Designing an antibody Fv against an HU domain-containing protein from Bacteroidales

The target is an HU domain-containing protein from Bacteroidales: MSILYKTTRFADTFTGNKETNVRVQLLSWDTLDTKAFVEYLADKNNLSKGDTYKNLTMVLEGIEAVLKNGNILNLDDFGSFSLNGSFCKDKQPGENHRAESIEIKNVVFKAEKQLKKRIATAGFEKYNPERHNKRKY

Starting Fv (each chain numbered sequentially; H: marks heavy, L: light, and target residues have no prefix): VH: EVQLVQSGAEVKKPGSSVKVSCKASGGTFSSKGLSWVRQAPGQGLEWMGVINRTNGLTNYAQKFQGRVTITADESTSTAYMELSSLRSEDTAVYYCARSKSHLFNFASWGQGTLVTVSS VL: NFMLTQPHSVSESPGKTVTISCTRSSGNIGSSFVQWYQQRPGSAPTTVIYEDNKRASGVPDRFSGSIDSSSNSASLTISGLKTEDEADYYCQSSLLSERIAVFGGGTKLTVL

All structures and effects on binding described here are computed predictions, not measurements.

Round 1. Problem: What do H:N55D, H:S101F and L:R99L do to the starting design? Solution: The variant ranks far worse and is dropped. Originally H:N55 hydrogen bonds to the backbone of target S28 and W29, H:S101 grazes D33, and L:R99 rests against M1 and W29. No reliable pose emerges for the variant, so its contacts cannot explain the result.

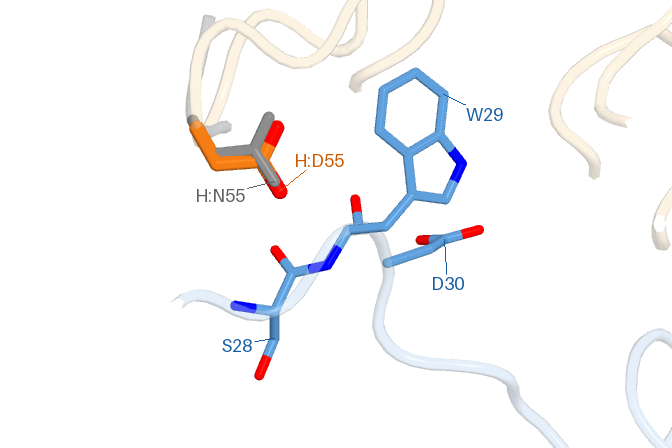
H:N55D laid onto the earlier pose near target S28, W29 and D30, with the old side chain gray, the new one orange and target residues blue. These views use one predicted model apiece and draw its polar contacts as dashes; the description keeps to bonds found in a majority of the models.

Round 2. Problem: How does the starting design respond to L:L95D and L:S97A? Solution: Predicted affinity decreases sharply. L:L95 lies against target D43, while L:S97 hydrogen bonds to D43 and touches Y40. The variant cannot be placed with confidence, but putting a negative charge beside D43 while removing a hydroxyl partner is plausibly unfavorable.

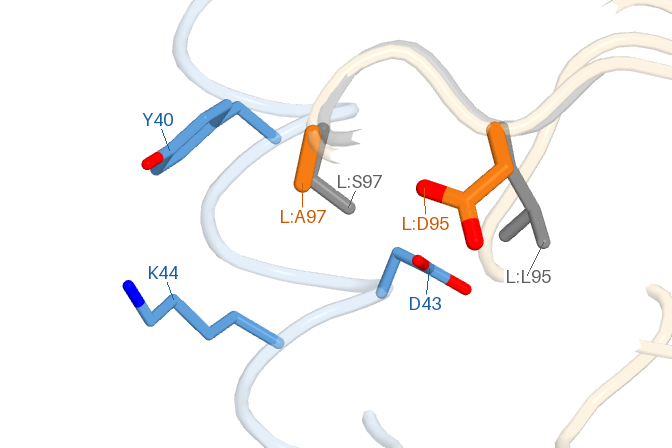
L:S97A and L:L95D with target Y40, D43 and K44.

Round 3. Problem: What follows from L:S32N and L:F33Y in CDR-L1? Solution: The modelled interaction gets stronger, and both mutations carry forward. L:N32 keeps the serine's backbone hydrogen bond to target K49, adds a hydrogen bond to E39 and reaches D43. L:Y33 stays against K49, loses contact with K35 in this model, and bonds to E39 through its backbone. The longer amide at L:32 may suit this acidic helix face, though neither mutation is tested alone.

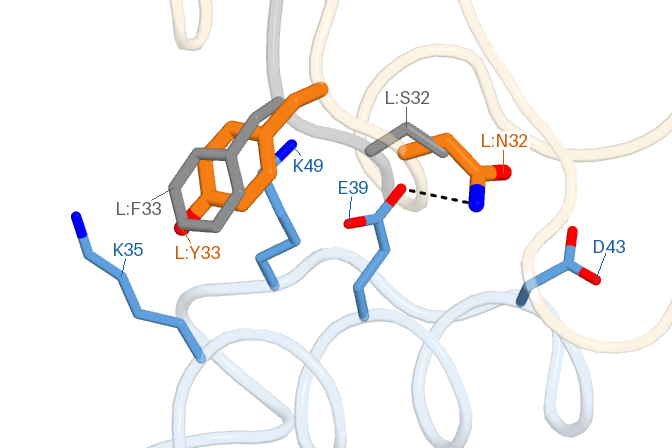
L:S32N and L:F33Y with target K35, E39, D43 and K49.

Round 4. Problem: Are H:G33L, H:N55S and L:G30D expected to help or hurt? Solution: They are expected to help, and all three join the best design so far. H:L33 meets target W29, where glycine had no steady contact. L:D30 adds contact with S48 and preserves the backbone bonds to K49. This extra packing may outweigh the losses: H:S55 only brushes S28 and W29, and H:K32 gives up its bonds to target D30 and T31.

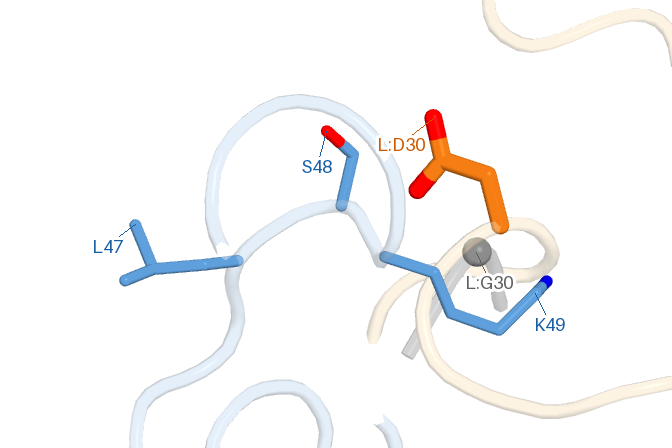
L:G30D with target L47, S48 and K49.

Round 5. Problem: Where do H:H102Y, L:D30R and L:L95H leave the design? Solution: It ranks far worse, so none is kept. In CDR-H3, tyrosine trades the histidine's hydrogen bonds to target D30 and the T31 backbone for packing against D30, L32 and A36. L:R30 makes the same contacts as the aspartate, and L:H95 turns packing against D43 into a hydrogen bond. Lost polar contacts, including two from L:N28 to N46, may account for the decline.

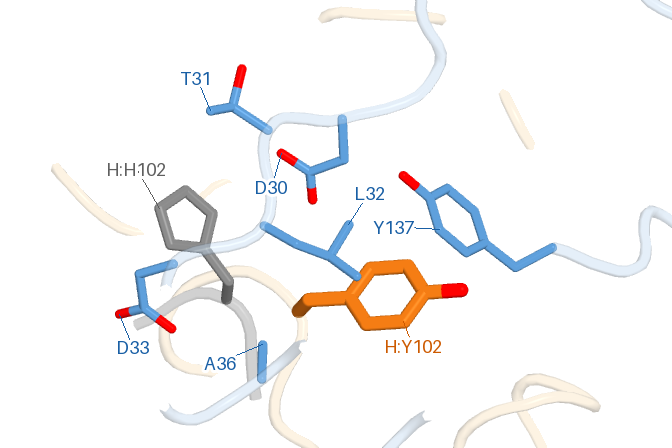
H:H102Y with target D30, T31, L32, D33, A36 and Y137.

Round 6. Problem: What is the effect of H:L33V with L:S31N? Solution: The modelled interaction gets much weaker. The shorter H:V33 no longer packs against target W29 and only skims D30. L:N31 keeps the hydrogen bond to the L47 backbone but leaves A42 and D43 to bond with N46, while L:N28 loses bonds to N46. The two asparagines may be competing for one partner.

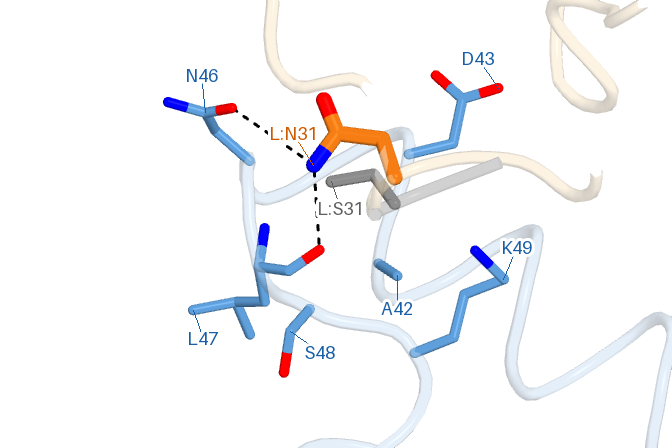
L:S31N with target A42, D43 and N46 through K49.

Round 7. Problem: How do H:N52Y and L:R99N compare with the best design so far? Solution: Predicted affinity decreases. H:N52 hydrogen bonds to target D30 and the W29 backbone, and L:R99 lies against M1 and W29, whereas neither replacement holds a steady contact. The pose shifts, and H:L57 leaves L4 and Y127, suggesting that one or both original residues help seat the antibody around W29.

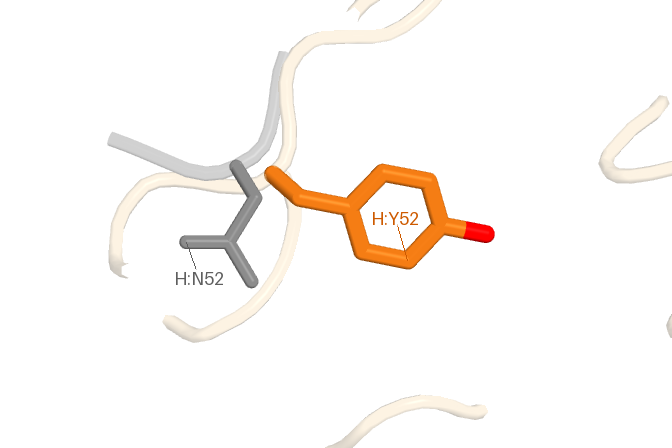
H:N52Y, with the old binder laid onto the new pose and no target residue close enough to draw.

Round 8. Problem: What happens with the reversion L:D30G alongside L:S31H and L:R99G? Solution: The combination is expected to hurt greatly. Beforehand, L:D30 contacts target S48 and K49, L:S31 fits against A42 and D43 while bonding to the L47 backbone, and L:R99 touches M1 and W29. Histidine may be too bulky for the serine's site, but without a dependable pose this remains a guess.

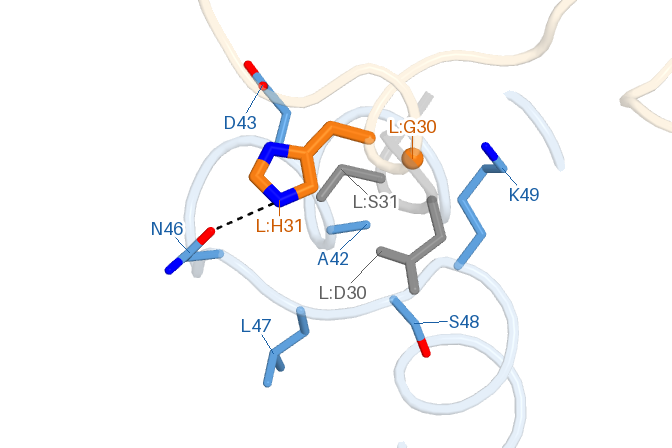
L:S31H and L:D30G with target A42, D43 and N46 through K49.

Round 9. Problem: How does the design fare with H:R53L, H:T58A and H:H102S? Solution: Predicted affinity increases, making this the best design so far. H:S102 keeps the histidine's hydrogen bond to target D30 and sheds its other contacts. H:K32 regains its salt bridge to D30 and its bond to the T31 backbone, perhaps because serine leaves more room. H:53 has no steady contact and H:58 only marginal ones, before or after, but either could contribute indirectly.

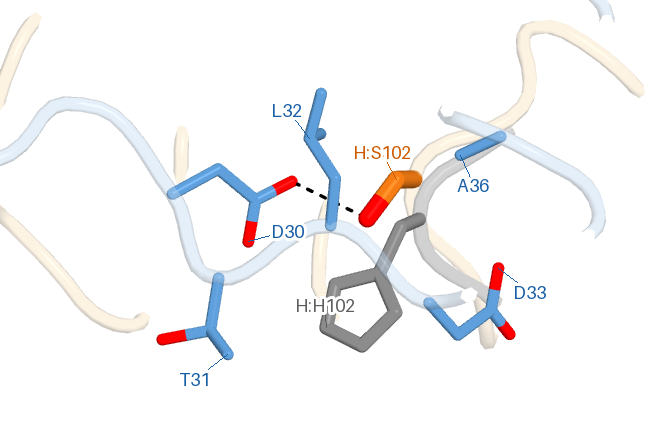
H:H102S with target D30, T31, L32, D33 and A36.

Round 10. Problem: What comes of H:V50Q, L:N28T and L:S94Y? Solution: This variant ranks far worse. H:Q50 loses the valine's packing against target W29. L:T28 still touches N46 and bonds to it through its own backbone, but lacks the asparagine's side-chain bonds. L:Y94 hardly meets E39, to which serine hydrogen bonded. Each mutation removes a contact, and any of them could matter.

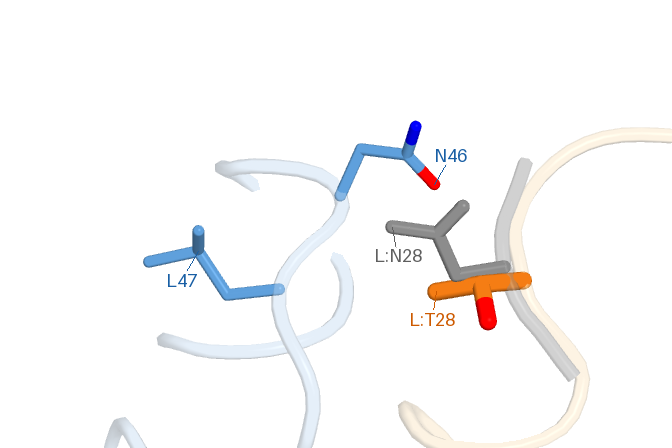
L:N28T with target N46 and L47.

Round 11. Problem: Which way do H:G56L, H:L57F and L:D52Y move the prediction? Solution: The modelled interaction gets weaker. H:L56 remains at the fringe of target Y127 and N133, and H:F57 meets the same L4, W29 and Y127 as leucine, so the added bulk finds no new partners. L:Y52 replaces a salt bridge to K49 with packing, and L:D30 loses a backbone bond to that lysine. A looser hold on K49 is a likely cost.

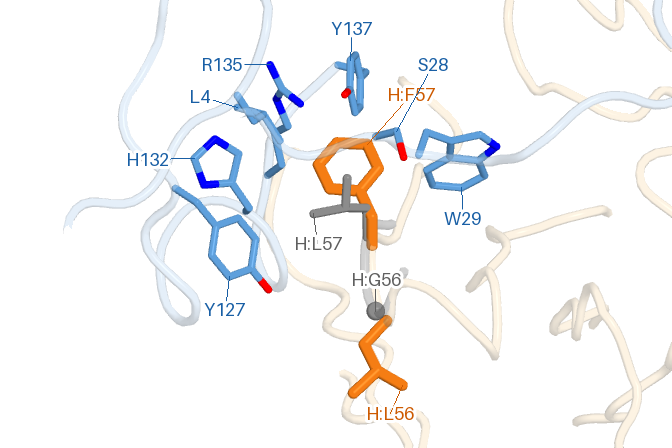
H:L57F and H:G56L with target residues including L4, S28, W29 and Y127.

Round 12. Problem: What do H:N52I, H:S102I and L:N32K bring? Solution: They are expected to hurt. H:I52 packs against target W29 and D30, and H:I102 against D30, L32 and A36, but neither side chain can make the hydrogen bonds of its predecessor. L:K32 converts hydrogen bonds with E39 and D43 into salt bridges, while L:S94 loses its bond to E39. The new charge pairs apparently do not offset the lost polar contacts.

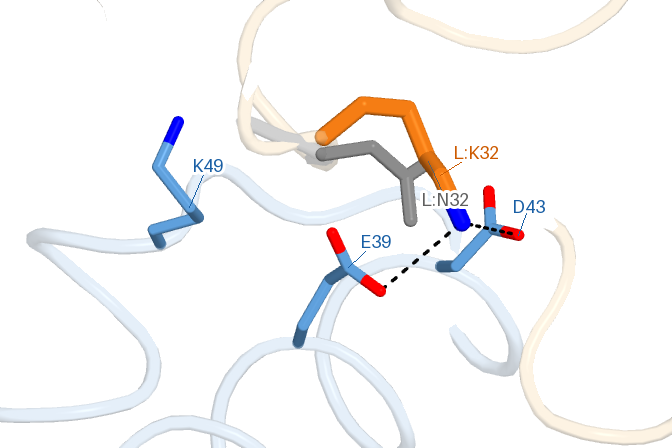
L:N32K with target E39, D43 and K49.

Round 13. Problem: How does H:K32R combine with L:S31H and L:R99G? Solution: Predicted affinity decreases steeply. The mutations affect the bonds from H:K32 to target D30 and T31, the fit of L:S31 against A42, D43 and L47, and the contact of L:R99 with W29. No trustworthy pose shows what replaces these. The same light-chain pair appears in round 8, so H:K32R cannot be singled out.

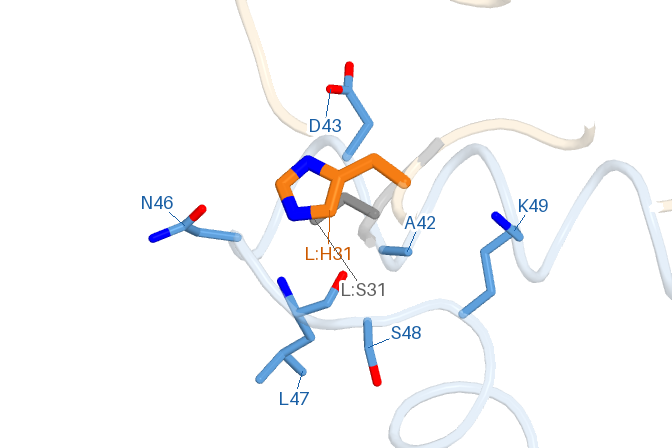
L:S31H with target A42, D43 and N46 through K49.

Round 14. Problem: What results from H:L103F, L:L95N and L:R99G? Solution: The design ranks far worse, and the mutations are dropped. H:L103 sits against target K35 and A36, whereas phenylalanine meets L32, A36 and Y137. L:N95 scarcely contacts D43, where leucine packed, and L:G99 leaves W29. The pose shifts and H:K32 and H:V50 lose their contacts, so the cost seems to spread beyond the mutated sites.

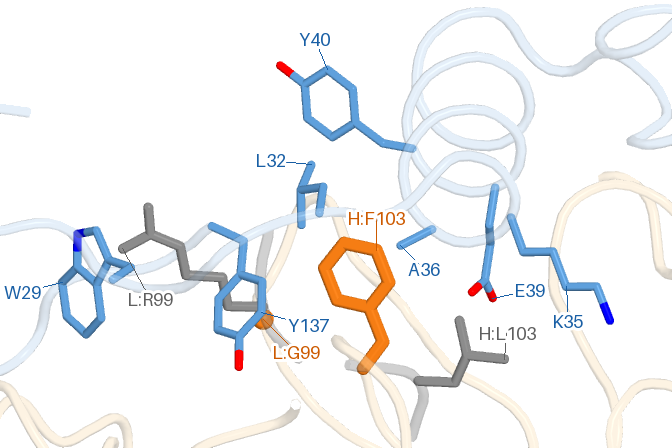
H:L103F and L:R99G with target residues including W29, L32, K35, A36 and Y137.

The best design overall comes from round 9 and carries H:G33L, H:R53L, H:N55S, H:T58A, H:H102S, L:G30D, L:S32N and L:F33Y. It ranks far better than the start, with a moderately confident predicted interface.

Final sequence: VH: EVQLVQSGAEVKKPGSSVKVSCKASGGTFSSKLLSWVRQAPGQGLEWMGVINLTSGLANYAQKFQGRVTITADESTSTAYMELSSLRSEDTAVYYCARSKSSLFNFASWGQGTLVTVSS VL: NFMLTQPHSVSESPGKTVTISCTRSSGNIDSNYVQWYQQRPGSAPTTVIYEDNKRASGVPDRFSGSIDSSSNSASLTISGLKTEDEADYYCQSSLLSERIAVFGGGTKLTVL

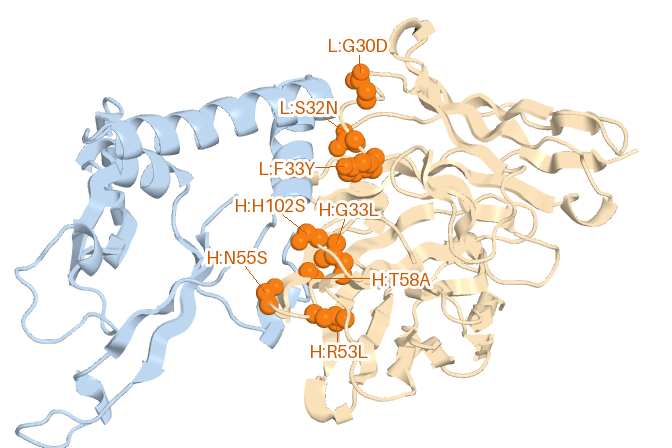
The final complex, with the target pale blue, the binder pale orange and side chains that differ from the start as orange spheres.

What does this target want from a binder? Around target W29, the predictions favor side chains with aliphatic surface: H:V50, the long L:R99, and H:L57, which also meets L4 and Y127. Neighboring target D30 calls for polar partners, namely a positive H:K32, an amide at H:N52 and a small hydroxyl at H:S102.

Along the target helix, the predictions favor leucines at H:103, L:95 and L:96 for packing, with hydrogen bond donors at L:N32, L:S94 and L:S97 facing E39 and D43. The target stretch from N46 to K49 is best served by an amide at L:N28, a small L:S31, backbone bonds from L:D30, an aromatic L:Y33 and a negative L:D52 paired with K49.

The predictions disfavor combinations that replace L:R99, enlarge L:S31, make L:95 polar, put bulky hydrophobic or aromatic groups at H:52 or H:102, or remove the charge at L:52. Because every round changes several residues, each single-position preference remains an inference.